User: The target is a DUF1579 domain-containing protein from Hyphomicrobiales.

Target sequence: MTPPDKVAPDPIQTPPGPAEQPANPAAMDAIGVPAKVWAVRIAGGWEADGKRGFSRVIGTFEGDAQRLTVQWLAEPDGRVVGSKVLEDEEAAKLTFGDMRAEPEDRGGVTVFLDTLPDADGIRDTWVLIIGGPGEARFGPAMN

Starting antibody Fv, numbered sequentially along each chain: VH: EVQLQQSGAELVKAGASVKLSCPASGLDFTELFMHWVKQRPEQGLEWIGRIDPEFGFQKFDPKFQGKATITADTSSNTAYLQLSSLTSEDTAVYYCARPATRGKAYWGQGTTLTVSS VL: DIQMTQSSSSFSVSLGDRVTITCKATEDVSYYLAWYQQKPGSAPRLLISGASELATGVPSRFSGSGSGKDYTLSITSLQTEDVATYYCQQSYTYRLTFGGGTKLEIK

Co-folded model of the target and the binder:
Amino acid sequence: MTPPDKVAPDPIQTPPGPAEQPANPAAMDAIGVPAKVWAVRIAGGWEADGKRGFSRVIGTFEGDAQRLTVQWLAEPDGRVVGSKVLEDEEAAKLTFGDMRAEPEDRGGVTVFLDTLPDADGIRDTWVLIIGGPGEARFGPAMN
Amino acid sequence: EVQLQQSGAELVKAGASVKLSCPASGLDFTELFMHWVKQRPEQGLEWIGRIDPEFGFQKFDPKFQGKATITADTSSNTAYLQLSSLTSEDTAVYYCARPATRGKAYWGQGTTLTVSS
Amino acid sequence: DIQMTQSSSSFSVSLGDRVTITCKATEDVSYYLAWYQQKPGSAPRLLISGASELATGVPSRFSGSGSGKDYTLSITSLQTEDVATYYCQQSYTYRLTFGGGTKLEIK
Repeated sequence: MTPPDKVAPDPIQTPPGPAEQPANPAAMDAIGVPAKVWAVRIAGGWEADGKRGFSRVIGTFEGDAQRLTVQWLAEPDGRVVGSKVLEDEEAAKLTFGDMRAEPEDRGGVTVFLDTLPDADGIRDTWVLIIGGPGEARFGPAMN
Repeated sequence: EVQLQQSGAELVKAGASVKLSCPASGLDFTELFMHWVKQRPEQGLEWIGRIDPEFGFQKFDPKFQGKATITADTSSNTAYLQLSSLTSEDTAVYYCARPATRGKAYWGQGTTLTVSS
Repeated sequence: DIQMTQSSSSFSVSLGDRVTITCKATEDVSYYLAWYQQKPGSAPRLLISGASELATGVPSRFSGSGSGKDYTLSITSLQTEDVATYYCQQSYTYRLTFGGGTKLEIK
């Protein structure tokens, strides 16, 4: 009988390099997307001041409510160069579903935001217009 | 009380241009789109296009590309429709219209444009 | 582009009737459908948005229904003030399109 007291060698303790980032502990899933994110949609391209990139819309749950955020990412590294949380008292009462993006004729993109029926079975139509970094607005479509 | 108080009737010669105005009051002018709609005599409604007054984004029905320009002046809370190279087909009533939340929409009273030869 | 068709250009109706006006789209518009009322000399008035949402101040005798490509406006007890032309309009795409209109006329 051998009670092998195997002494594991101490791993070499070196600080991680500046490029190493720990995974986000709150996103303990296989792909690293926080569970509160219910949607990510690429919206459209932008070009300003000799730079270019793309915009995206991110839907998150904040408790029982939904929040929409627009981010502008720069090429080539995908660095976020702008972020805008969309706020509207009437929109806060809605539950959003699918998003459909359509380019604007003079630059920018319009995102049509589908709503789920409310308690009375009513659906509103909302749009999000996105331009260059920082340029976004949110409101009802014509109908 | 929201009001879209469109400019008065216009009589304009063919080949010229015209600029119709839609001053708005009782609302946050930059919050929502402003739309323009055409209605020829005894006929239906045609959407021309719309503008986002805050950022100036415009969208047009392809039929009106090159014919119509839509602008907005946030200092006077006024939207404009400019029509170029006028023909008799442009004789119509032109409405500005604005959506609102919870199933509301506001329409101007309309501006009658008559294009003479 | 999405074309909107109202199959009847006019209806002859009597006061108190239940009136049903139909609207068909060439493509699925997923409830992005509005109904407008227009009387001679006046701007259109929004009646219904989102296929079924009654606009502010519209009497409850008006209702909207439908899905996909097929939508209906109903008036359950026609009043004299309901004599008008009715238009459907889709907002599923940026290019808004209207139906040709349906005019109600008293018999």

Reply: All structures and binding changes here are computed predictions, not lab measurements.

User: Is VH E31R with VH T101Y and VL Y32H a gain-of-affinity combination?

Reply: Yes, predicted affinity improves, and this becomes the parent sequence. VH E31R removes a negative charge near target D88 while keeping a backbone hydrogen bond to target R137. VH Y101 packs against target W126 and P140, as threonine does, but also reaches D88 and E90. VL H32 hydrogen-bonds to target D114 and T125, giving up tyrosine's packing. Less repulsion and broader contact may both help, but no swap is isolated.

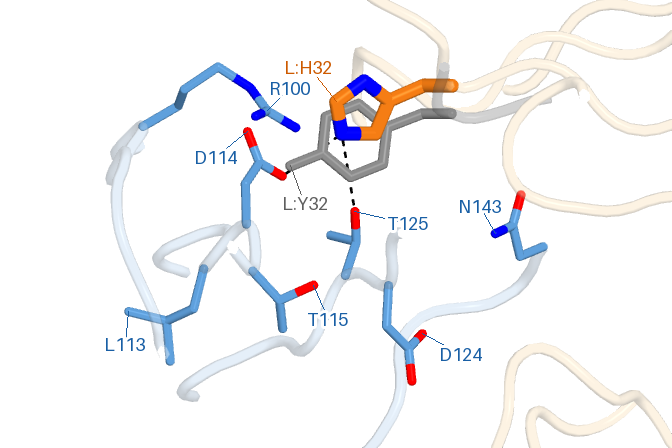
VL Y32H near target D114 and T125, with the old side chain gray, the new one orange and target residues blue. In every panel, a dashed line is a polar contact in that particular model; the description keeps to bonds found in a majority of the models.

User: Does binding get worse or better with VH P99V?

Reply: Worse, the prediction says. Valine lies against target A141 and M142 just as this CDR-H3 proline does, so the contacts do not explain the decline.

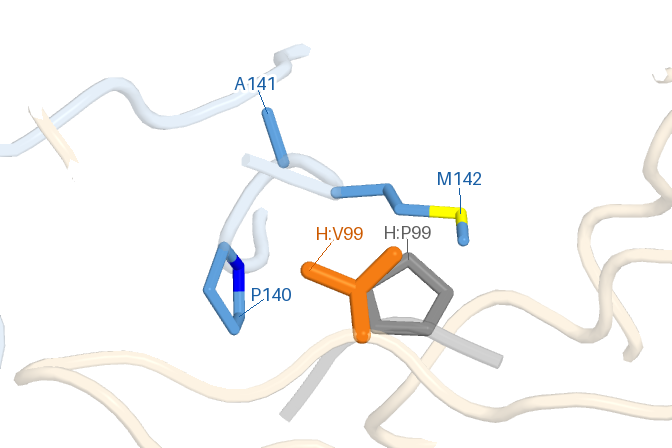
VH P99V beside target P140, A141 and M142.

User: Tag VH P99G as better, worse or tie.

Reply: Better, as modelled, and it joins the parent sequence. Proline's packing gives way to a backbone-to-backbone hydrogen bond with target M142, perhaps because a more flexible loop can align for it. VH R31 also gains a salt bridge to target E90.

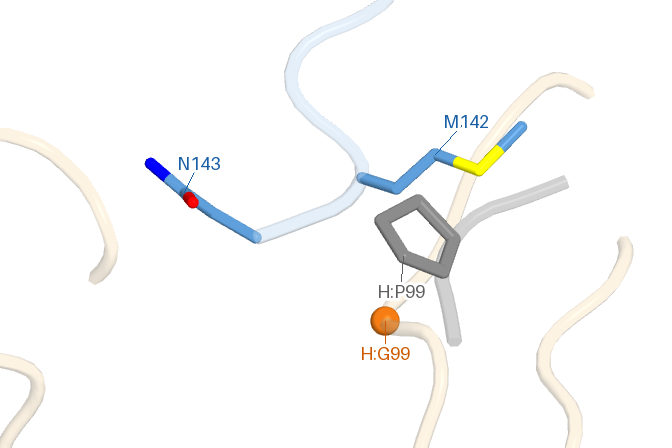
VH P99G near target M142 and N143, with the old binder laid onto the new pose.

User: What is expected of VH Y101T with VL H32Y, relative to the parent sequence?

Reply: Predicted binding is greatly impaired. In the parent sequence, VH Y101 hydrogen-bonds to target E90 and W126, and VL H32 to target D114 and T125. With both reverted, the antibody cannot be placed reliably, so its new contacts are unknown. At least one of these residues seems important, and both stay.

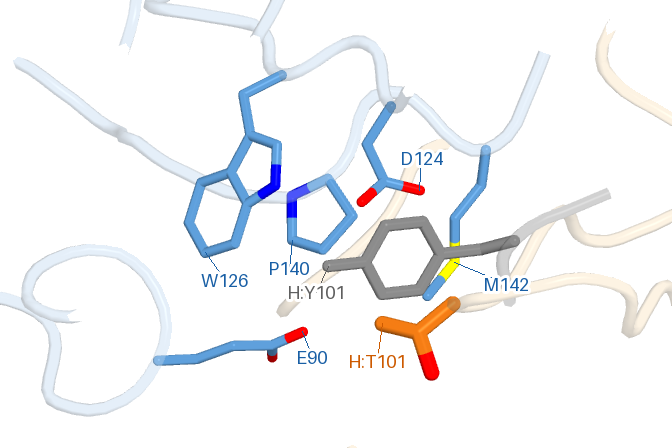
VH Y101T laid onto the earlier pose, near target E90, W126 and P140.

User: Does VH T30E with VH A100N raise affinity?

Reply: No, predicted affinity is about unchanged, and neither is kept. VH position 30 bonds to target R137 through its backbone, which either residue can supply. VH position 100 only grazes target M142 and N143 either way.

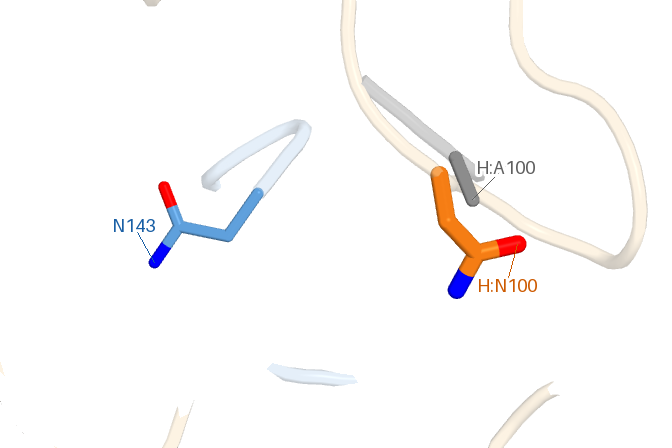
VH A100N near target N143.

User: Is binding worse or better with VH R98S plus VL Y92F?

Reply: Far worse, by prediction. VL F92 preserves tyrosine's contacts with target R100. VH S98, however, loses most of arginine's packing against target M142, and VH H35 loses its hydrogen bond to that residue's backbone. This points toward the VH swap without isolating it.

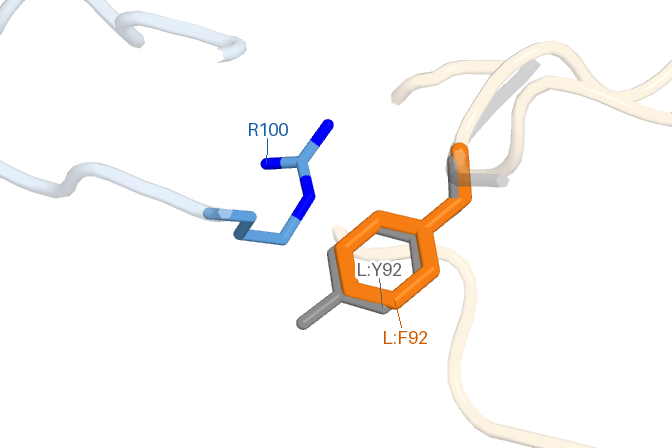
VL Y92F beside target R100.

User: Is VH Q58T better, worse or a tie?

Reply: A predicted tie, so glutamine stays. Both residues only brush target E104 and D105, which may leave little to gain or lose.

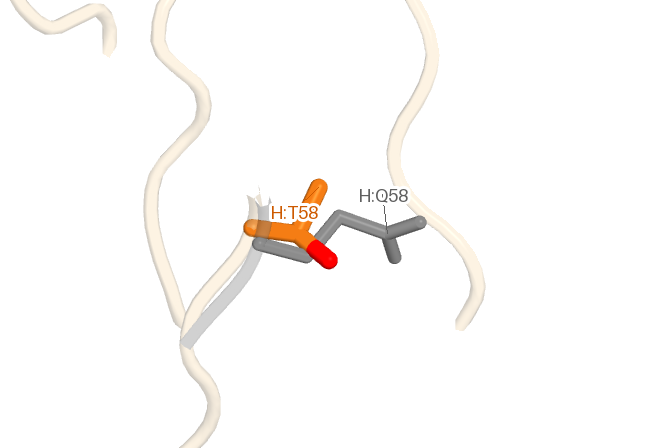
VH Q58T, with no target residue close enough to draw.

User: Report the expected outcome of VH K59R with VL Y94G.

Reply: Binding is expected to improve, and both enter the parent sequence. In CDR-H2, VH R59 keeps lysine's contacts with target P103, E104 and D105 and adds a salt bridge to E102. Arginine's broad charged group plausibly suits this acidic stretch. In CDR-L3, VL G94 sheds the ring's packing against target E102 and F112 but retains the backbone bond to E102. Either swap could drive the gain.

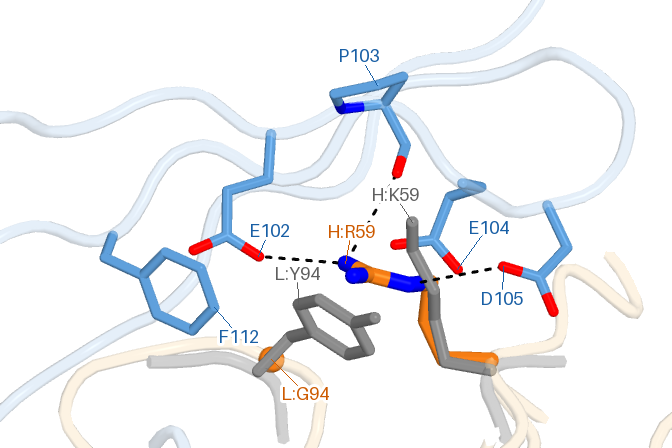
VH K59R and VL Y94G near target E102, D105 and F112.

User: Is VH R98G with VL Y31Q a gain-of-affinity variant?

Reply: No, it reduces predicted affinity. VH R98 only skims target M142, as VL Y31 does target R123, and neither replacement holds a steady contact. VH L32 and H35 also lose their hold on target M142, so the harm may be indirect, through altered loop support.

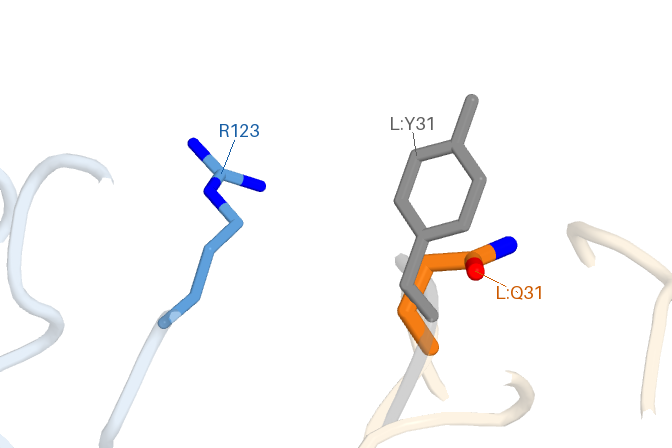
VL Y31Q near target R123.

User: Does VH G99L with VH Y101R make binding worse or better?

Reply: Most likely neither, as computed, so the parent sequence stands. VH L99 packs against target M142 and shifts its backbone bonding to N143, so glycine is not the only workable residue here. VH R101 trades tyrosine's contacts with target W126 for salt bridges to E90 and D124. Gains and losses may cancel.

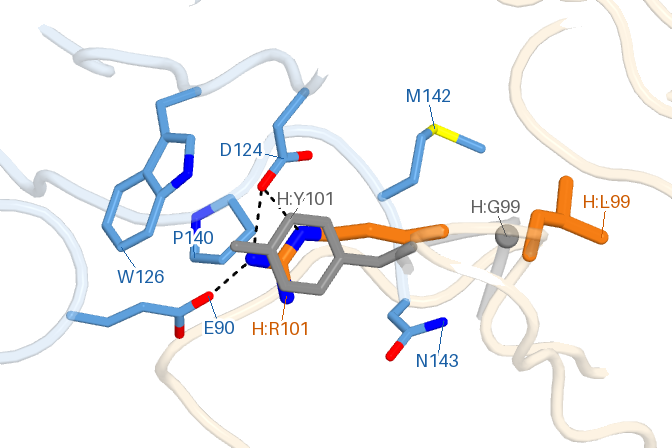
VH Y101R and VH G99L near target E90, D124, M142 and N143.

User: Tag VH E54Q: better, worse or tie.

Reply: Tie, in the prediction, and it is not kept. Glutamine rests against target R137 as glutamate does, suggesting that this charge is dispensable.

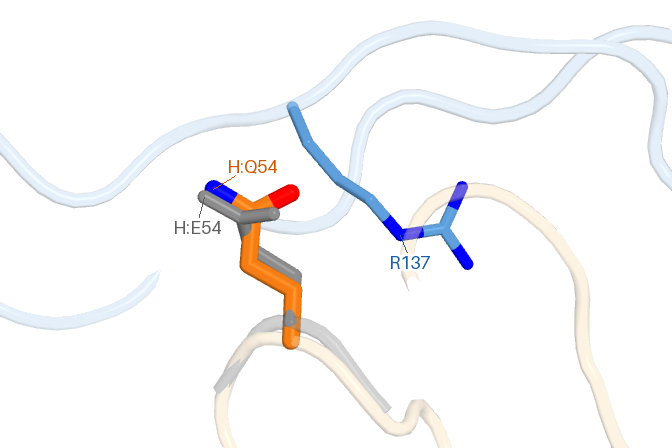
VH E54Q beside target R137.

User: How is VH F55S expected to compare with the parent sequence?

Reply: Predicted binding is comparable, and phenylalanine stays. Serine keeps contact with target R137 but loses E135 and A136. New salt bridges, including one from VH E54 to target R137, may compensate.

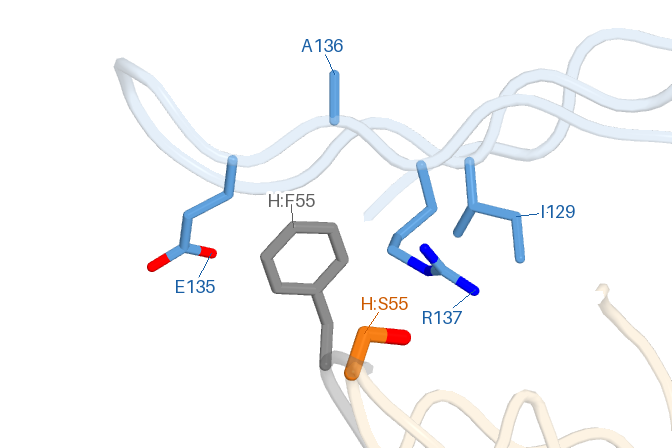
VH F55S near target E135, A136 and R137.

User: Does VH R50K with VH F55R increase affinity?

Reply: No, modelled affinity falls sharply. VH K50 retains the salt bridge to target E104, while VH R55 leaves the ring's site on target E135 through R137 for G107 and G131. Since serine is tolerated there, losing the ring seems an insufficient explanation. A positive charge near target R137 may be unfavorable, though the lysine could also contribute.

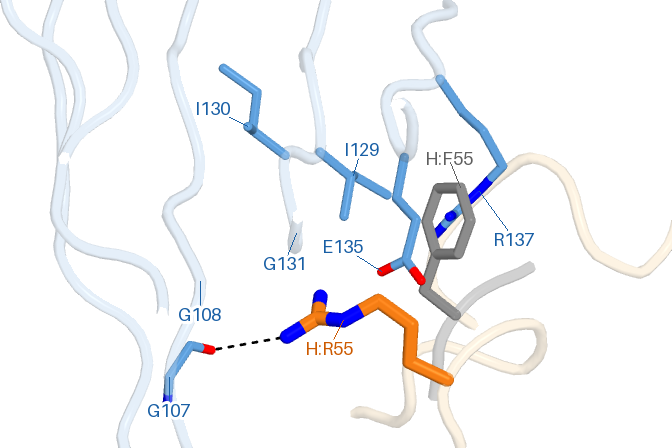
VH F55R among target G107, G131, E135 and R137.

User: Is binding worse or better with VH E54G plus VH Y101R?

Reply: Worse, according to the prediction. VH G54 nearly loses touch with target R137. VH R101 again pairs with target E90 and D124 and leaves W126, while the VH G99 backbone bond to target M142 disappears. The added salt bridges apparently cannot cover the combined losses.

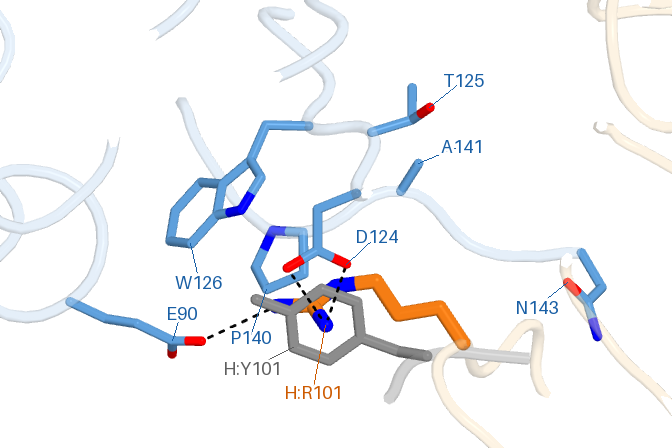
VH Y101R near target E90, D124 and W126.

User: Better, worse or tie for VH R31K, VH R59K and VL S91Y together?

Reply: Worse, as predicted. VH K31 still pairs with target D88 but loses arginine's contacts with W126, F138 and G139. VH K59 loses the salt bridges to target E102 and D105, and VL Y91 packs against target M142 instead of N143. Charge alone may not replace arginine's reach, though the swaps' effects cannot be separated.

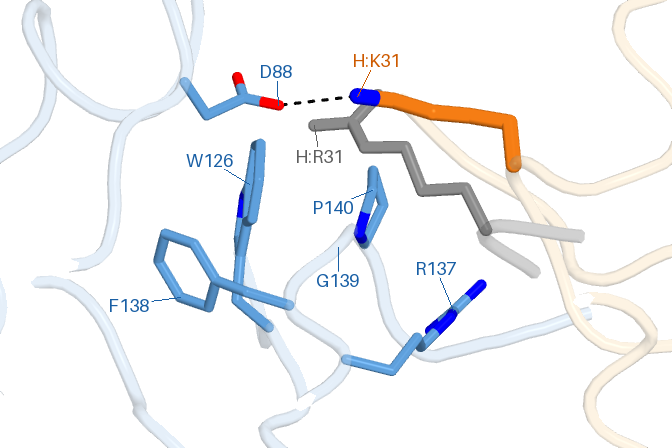
VH R31K near target D88, W126 and F138.

User: Give the expected outcome of VH L27Q with VL L96G.

Reply: Binding is expected to be impaired. VH L27 packs against target M142 and VL L96 against target N143, and neither replacement keeps a stable contact. The end of the target chain is probably less well enclosed.

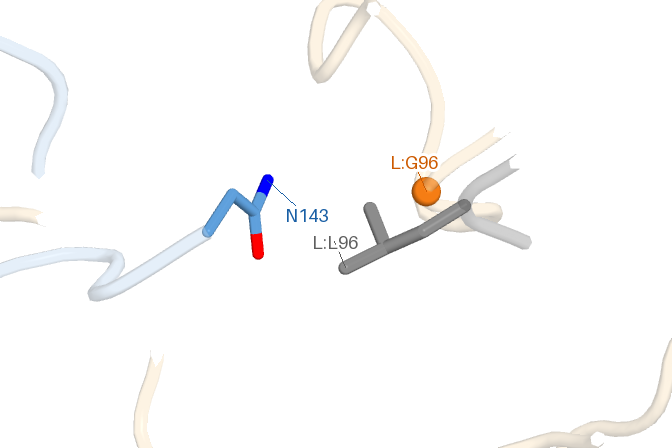
VL L96G beside target N143.

User: Is VH Y101S a gain-of-affinity swap?

Reply: No, it lowers predicted affinity. Serine still hydrogen-bonds to target E90 but loses the bond to W126 and the ring's packing across E90, D124, W126, P140 and M142. This lone swap suggests that a hydroxyl is not enough without the large side chain carrying it.

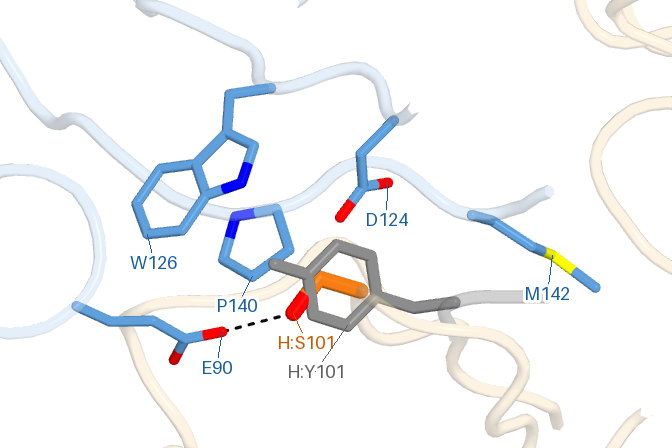
VH Y101S near target E90, W126 and P140.

User: Which design is best overall?

Reply: The variant carrying VH E31R, K59R, P99G and T101Y with VL Y32H and Y94G. It is predicted to bind far better than the start, with a confidently modelled interface.

Its sequence: VH: EVQLQQSGAELVKAGASVKLSCPASGLDFTRLFMHWVKQRPEQGLEWIGRIDPEFGFQRFDPKFQGKATITADTSSNTAYLQLSSLTSEDTAVYYCARGAYRGKAYWGQGTTLTVSS VL: DIQMTQSSSSFSVSLGDRVTITCKATEDVSYHLAWYQQKPGSAPRLLISGASELATGVPSRFSGSGSGKDYTLSITSLQTEDVATYYCQQSYTGRLTFGGGTKLEIK

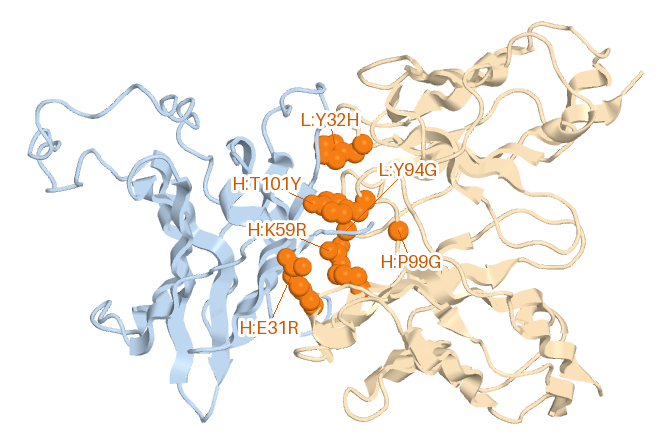
The whole final complex, target pale blue and binder pale orange, with side chains that differ from the start as orange spheres.

User: What does this target want from a binder?

Reply: The predictions favor arginines facing its acidic patches: VH R31 at target D88, and VH R59 at target E102 and D105. They favor tyrosine at VH 101, spanning target E90, W126 and P140, and glycine at VH 99, whose backbone bonds to target M142. VL H32 supplies hydrogen bonds to target D114 and T125, and VL G94 a backbone bond to target E102, though these and both arginines succeed only as parts of combined swaps.

They also favor keeping target M142 and N143 enclosed by VH L27, L32, H35 and R98 and VL L96. VH F33 and F57 cover the hydrophobic patch around target I129, but neither is varied. There is more freedom at VH 30, 58 and 100, and room for glutamine at VH 54 or serine at VH 55.

The predictions disfavor valine at VH 99 and serine at VH 101. Less certainly, because the evidence comes from combined swaps, they argue against shrinking VH R98 or VL L96, replacing interface arginines with lysine, and placing a positive charge at VH 55.